The binder covers a helix and a neighbouring β-strand on a BolA family transcriptional regulator from a Legionellales bacterium. All structures and binding effects described here are computed, and none has been measured.

Target sequence: MIDPRITALKDKLNSAFKPSFLDIIDDSHLHVGHAGAEDNKLHITIRIKAKALDNLKRIQQHKMIYSSMSKEIESHFHAISITIL

Starting nanobody: EVQLVESGGGLVQPGGSLRLSCAASGFTISNYNMAWFRQAPGKEREFVAESYIRGFIMYGASVVGRFTMSRDDSKNTVYLQMNSLRAEDTAVYYCAADKNNSFNVDYDYWGQGTLVTVSS

Modelled complex:
Amino acid sequence: MIDPRITALKDKLNSAFKPSFLDIIDDSHLHVGHAGAEDNKLHITIRIKAKALDNLKRIQQHKMIYSSMSKEIESHFHAISITIL
Amino acid sequence: EVQLVESGGGLVQPGGSLRLSCAASGFTISNYNMAWFRQAPGKEREFVAESYIRGFIMYGASVVGRFTMSRDDSKNTVYLQMNSLRAEDTAVYYCAADKNNSFNVDYDYWGQGTLVTVSS
């Protein structure tokens, strides 16, 4: 059962970055009891490999992903971790 | 004058916990994304966590599940709760502030750092 918010984010990441690899892991079970969990927002890990992210520093990769979809991220996700492959 | 002052660093055993604080003066953190970075000897500065104005938090992959960032706007302070510490967490930890969330990694303000040593 895949949360539709994760499916929507995956679709946007595919469109924005056309990655050669993309997977999103729901980490919400690791954060049960966190204050953010009360707003029904998710905690996820994005695992991604995309040419647009090559040759960038790790923080620049994070900022590029955030800026491309900031409204959707802040509406549905409390915390995100990004693994660049 | 703007200042970010980190505190709470020290020597801790593997598996232990520490809580870092970063007190801001000269500006209000409520209008800023606040971040933690760290730098181990001989390594490049590594992103640890960033708390965005509306409460969203980005974590570095190496600390997810172990570190928790929080902010207290009434005290103009951010925190980093570090649990399950490992030797590879040994570093100087820096607080930083960024108003515009720019692609450039040059944050507007930086603290001087607080040393965390994880050693048996």
């Amino acid at each position: 059962m895949i949360d539709p918010r994760i499916t929507a984010l995956k679709d946007k990441l595919n469109s924005a970055f056309k990655p050669s690899f993309l997977d999103i892991i729901d980490d919400s079970h690791l954060h049960v009891g966190h204050a953010g969990a009360e707003d029904n927002k998710l905690h996820i890990t994005i695992r991604i490999k995309a040419k647009a992210l090559d040759n960038l520093k790790r923080i620049q990769q994070h900022k590029m992903i955030y800026s491309s979809m900031s409204k959707e991220i802040e509406s549905h996700f409390h915390a995100i971790s990004i693994t660049i492959l | 004058e703007v200042q970010l002052v980190e505190s709470g660093g020290g020597l801790v055993q593997p598996g232990g916990s520490l809580r870092l604080s970063c007190a801001a003066s000269g500006f209000t953190i409520s209008n800023y994304n606040m971040a933690w970075f760290r730098q181990a000897p001989g390594k490049e500065r590594e992103f640890v966590a960033e708390s965005y104005i509306r409460g969203f938090i980005m974590y570095g992959a190496s600390v997810v599940g172990r570190f928790t960032m929080s902010r207290d706007d009434s005290k103009n302070t951010v925190y980093l709760q570090m649990n399950s510490l490992r030797a590879e967490d040994t570093a100087v930890y820096y607080c930083a502030a960024d108003k515009n969330n720019s692609f450039n990694v040059d944050y507007d303000y930086w603290g001087q750092g607080t040393l965390v040593t994880v050693s048996s």

Numbering is sequential along each chain, not by an antibody scheme. In the starting design, binder CDR2 residues I57 and Y59 pair with the backbone of target H78 and I80, while binder F56 and M58 pack between strand and helix. CDR3 lies against the helix, around target I59, Q60 and K63. Each mutant is made from, and compared with, the best design so far, called the baseline.

N104G, in CDR3, is predicted to be very harmful. Binder N104 has no steady target contact, yet the mutant cannot be placed confidently on the target. Contacts do not explain this; glycine may make the loop too flexible.

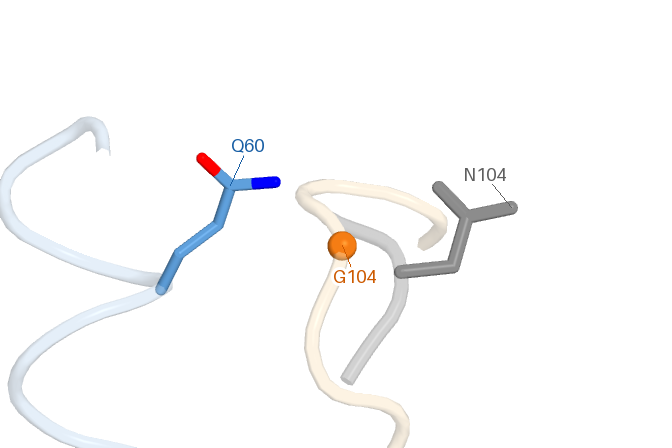
N104G near target Q60, with the old side chain in gray, the new residue in orange and the target in blue. Here and below, any dashes link polar atoms that lie close in one sampled model; the discussion ignores those that don't recur across predictions.

With Y52H+I57K in CDR2, predicted binding is greatly reduced, and no reliable binding mode emerges. In the baseline, Y52 rests on target Y66 and I57 pairs with the target backbone. A smaller, more polar ring or a new charge beside the strand could be responsible.

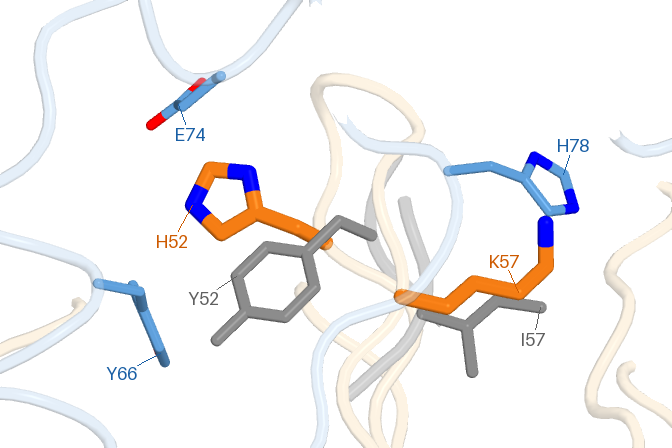
Y52H+I57K with target Y66, E74 and H78.

R54D+F56Y, also in CDR2, is predicted to be strongly harmful, leaving the complex poorly defined. Aspartate reverses the charge that forms a salt bridge with target E74, and tyrosine adds a hydroxyl to a ring lodged among target Y66, I73 and I80. Either change may be costly.

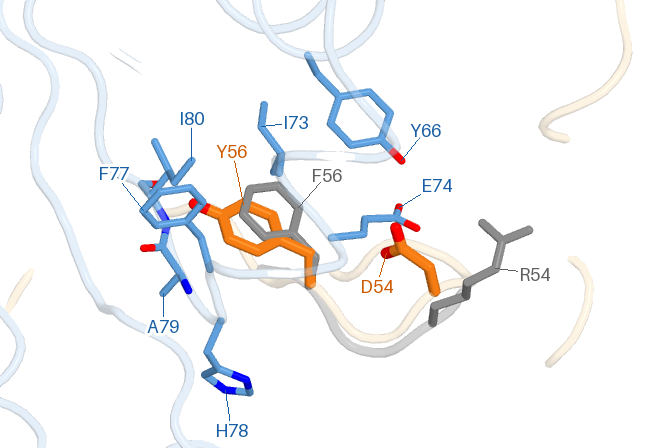
R54D+F56Y, overlaid on the baseline pose, with target Y66, I73, E74 and F77 to I80.

The CDR3 mutation D98L improves predicted binding and is carried forward. It trades a salt bridge with target K63 for a leucine that only grazes the lysine, so direct contacts do not explain the gain. Binder E50 already pairs with K63, and another carboxylate may cost more to shield from water than it returns.

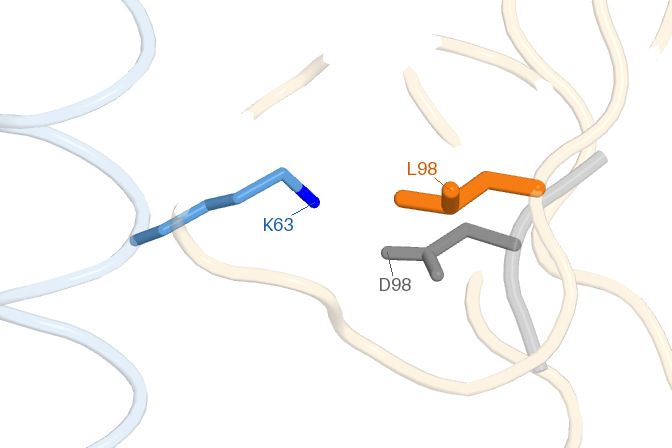
D98L beside target K63.

For E50D+Y52H in CDR2, predicted binding falls sharply and the binder's position becomes uncertain. The shorter aspartate may not reach target K63, and histidine may cover target Y66 less well than tyrosine does. The two effects cannot be separated.

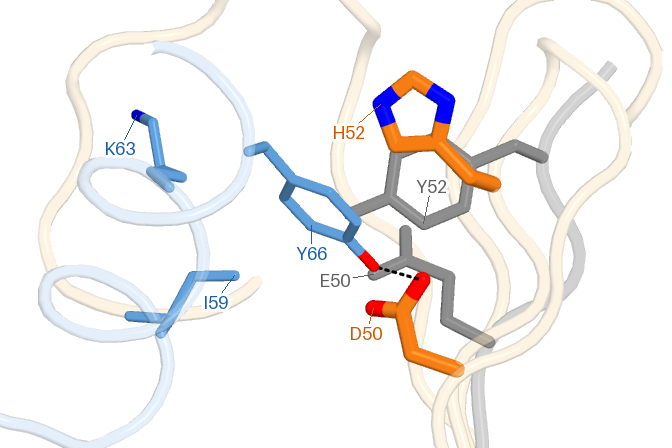
E50D+Y52H with target I59, K63 and Y66.

F103L+Y107F, in CDR3, is predicted to be helpful and becomes the baseline. Whereas F103 lies against target Q60 and M64, L103 meets S67 farther along the helix. F107, lacking the hydroxyl, turns a marginal contact with target I59 into nonpolar packing. Binder Y59 also gains a backbone hydrogen bond to target I82, suggesting that the pair lets the strands fit together better.

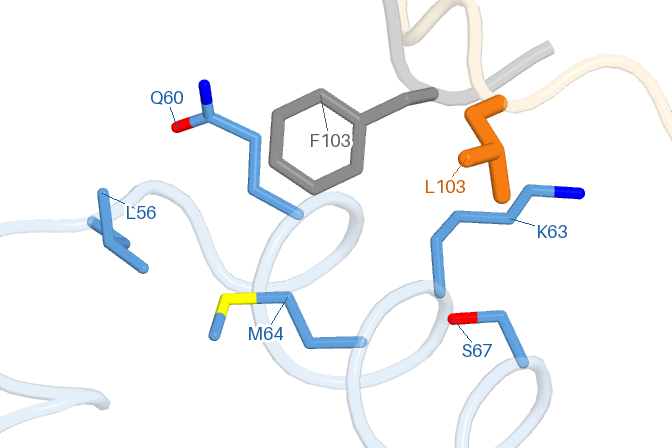
F103L with target L56, Q60, K63, M64 and S67.

V105T leaves predicted binding essentially unchanged and is not kept. Similar to valine in shape, this CDR3 threonine preserves the packing against target I59 and Q60. It also reaches target K63, to which the backbone of binder S102 gains a hydrogen bond, without evident net benefit.

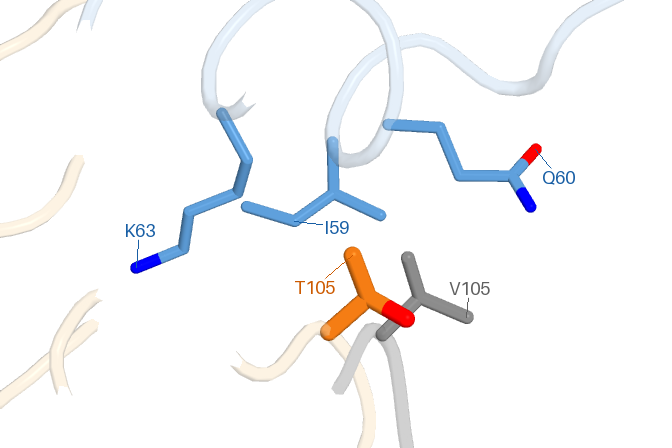
V105T with target I59, Q60 and K63.

Y52W+M58H+S102I is predicted to be very harmful, and the mutant has no dependable placement. Tryptophan may crowd target Y66, while histidine puts a polar ring where methionine fits against target H62, I80 and I82. Binder S102 only brushes target K63, but its replacement may also contribute.

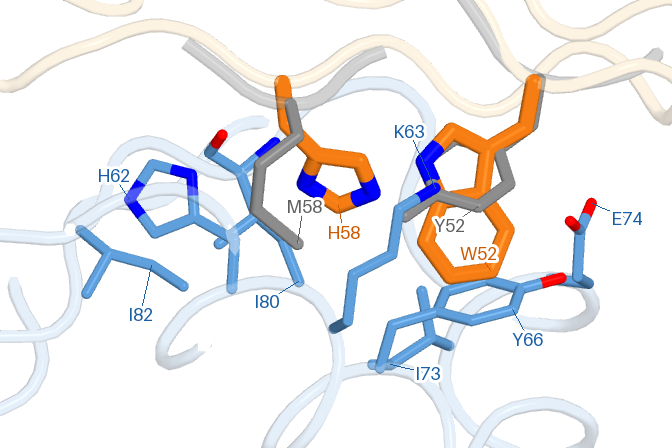
Y52W and M58H, overlaid on the baseline pose, with target residues including H62, Y66, I80 and I82.

Y52V+F56V greatly reduces predicted binding. V52 still touches target Y66, but V56 reaches only target E74 and I80, giving up Y66, I73 and F77 to A79. Binder Y59 loses its backbone bond to target I82, and binder R54 approaches the like charge of target K71. The valines are probably too small to fill this region.

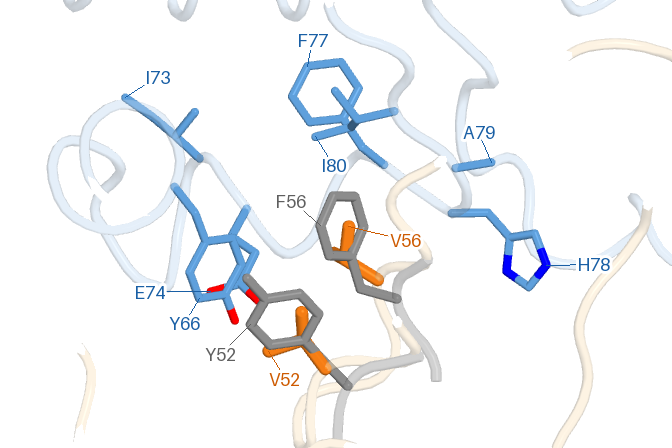
Y52V+F56V with target Y66, I73, E74 and F77 to I80.

G55L is predicted to be severely harmful, with no well-defined complex. Binder G55 hardly contacts target H78, so lost packing is an unlikely cause. CDR2 may need a backbone conformation here that glycine adopts more easily than leucine.

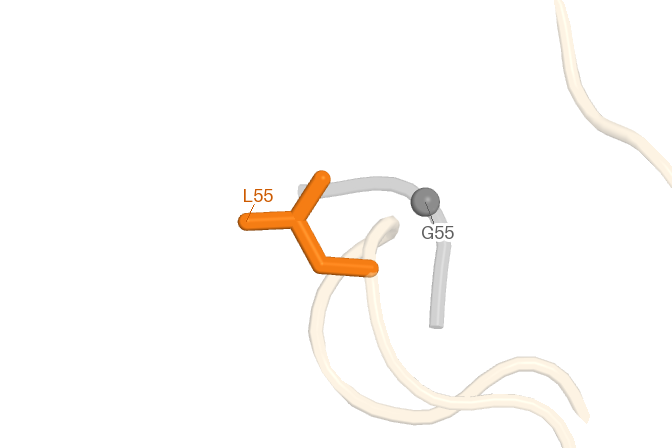
G55L, with no target residue near enough to be drawn.

Predicted binding is reduced for Y59N+L103E. N59 keeps the backbone pairing and adds a hydrogen bond to target S81, but no longer covers target A79, which binder I57 now touches. E103 still meets target S67. Losing the aromatic ring or placing a charge against the helix may outweigh the new contacts.

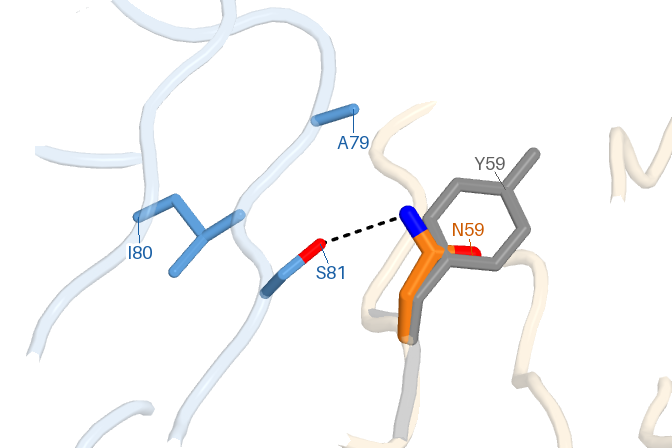
Y59N with target A79, I80 and S81.

I53V+F56L+V105T greatly improves predicted binding, and all three mutations enter the baseline. L56 retains most of phenylalanine's contacts, exchanging target I73 for E74. Binder R54 gains a hydrogen bond to target Y66 and packs against target K71 despite their like charges. Position 53 still has no steady target contact, and T105 keeps valine's partners. Leucine may let CDR2 settle more closely, although no mutant tests it alone.

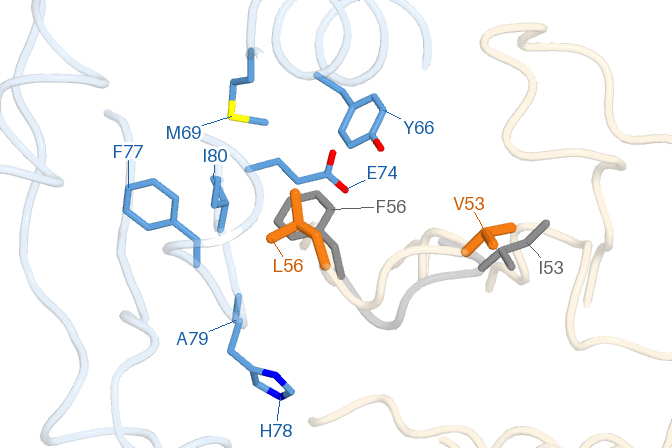
I53V and F56L with target Y66, M69, E74 and F77 to I80.

L56F+I57L+L103F, which restores two starting phenylalanines, is predicted to be strongly harmful. F56 regains target I73 in place of F77, L57 adds packing against target H78 and A79, and F103 touches target K63 instead of Y66. Binder R54 loses its contacts with target Y66 and K71, so the substitutions may together disturb the fit around Y66.

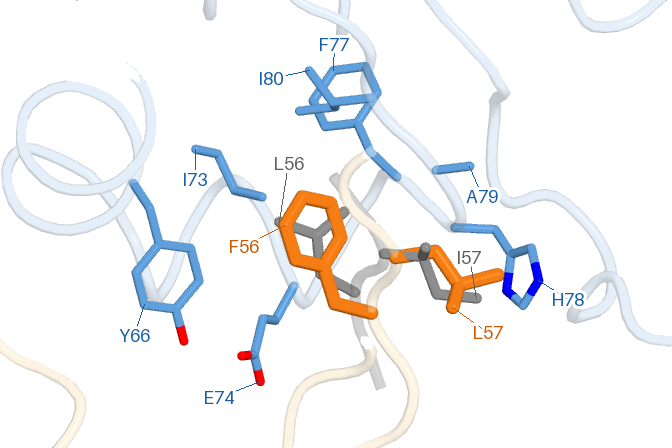
L56F and I57L with target Y66, I73, E74 and F77 to I80.

The CDR2 pair I57V+M58I is predicted to be harmless but offers no gain, so the baseline stands. V57 preserves the backbone bonds to target H78 and I80. I58 loses target I80 but stays against H62, Y66 and I82, suggesting some tolerance for similar aliphatic side chains.

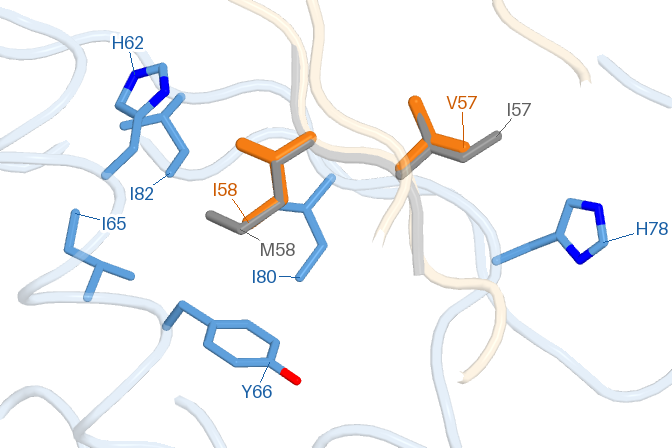
I57V+M58I with target H62, I65, Y66, H78, I80 and I82.

With Y59N+F107W, predicted binding is much reduced. N59 again gives up target A79 and bonds to S81, while W107 remains on target I59. In the framework, binder F47 loses target R58, and binder A61 loses its backbone bond to target I82 and its contact with T83. The larger ring, the smaller residue at 59, or both may shift the framework away.

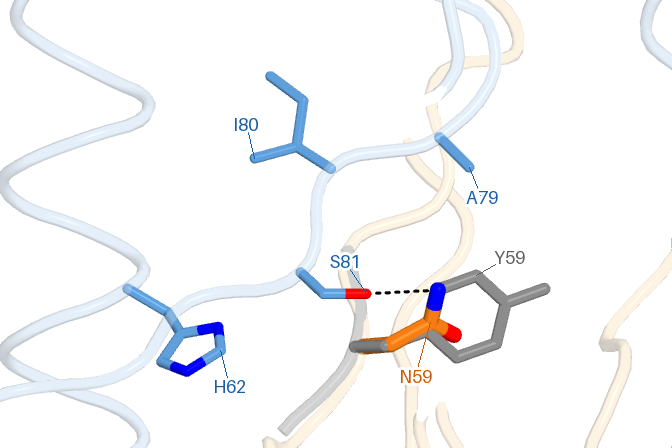
Y59N with target H62, A79, I80 and S81.

N104E is predicted to be harmless, with no improvement, and is not adopted. Like asparagine, glutamate only skims target K63. This tolerance fits the idea that N104G acts through the loop backbone.

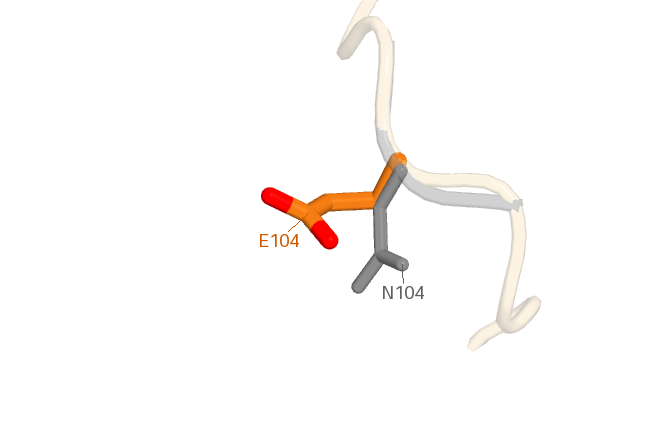
N104E, with no target residue close enough to appear.

The best design overall is I53V+F56L+D98L+F103L+V105T+Y107F. Its interface is modelled confidently, and its predicted binding is greatly improved over the start.

Final sequence: EVQLVESGGGLVQPGGSLRLSCAASGFTISNYNMAWFRQAPGKEREFVAESYVRGLIMYGASVVGRFTMSRDDSKNTVYLQMNSLRAEDTAVYYCAALKNNSLNTDFDYWGQGTLVTVSS

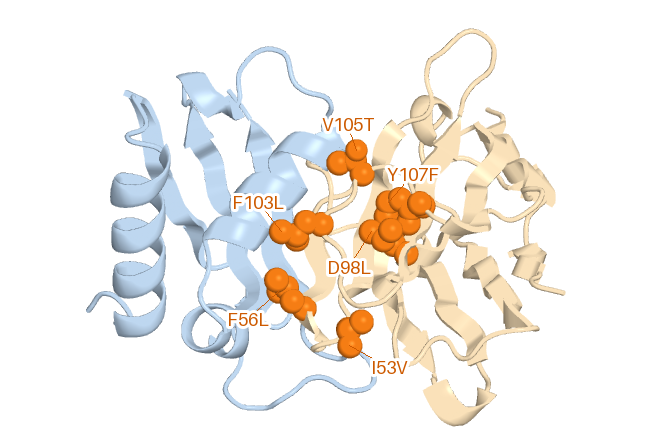
The final complex, with the target in pale blue, the binder in pale orange and side chains that differ from the start as orange spheres.

The predictions favor a binder that pairs its backbone with target H78, I80 and I82 through positions 57, 59 and 61, and fills the space between strand and helix with aliphatic side chains: leucine at 56 and methionine or isoleucine at 58. Binder Y52, R54 and L103 gather around target Y66, while binder E50 and R54 supply complementary charges for target K63 and E74. Binder F47, T105 and F107 cover target I59, binder Y59 covers target A79 and S81, and leucine is preferred to aspartate at 98.

The predictions disfavor glycine at binder position 104 and leucine in place of G55. Less certainly, because the mutations come in combination, they also argue against shortening E50, reversing the charge of R54, replacing Y52 or Y59, putting valine at 56 or histidine at 58, and enlarging F107 to tryptophan.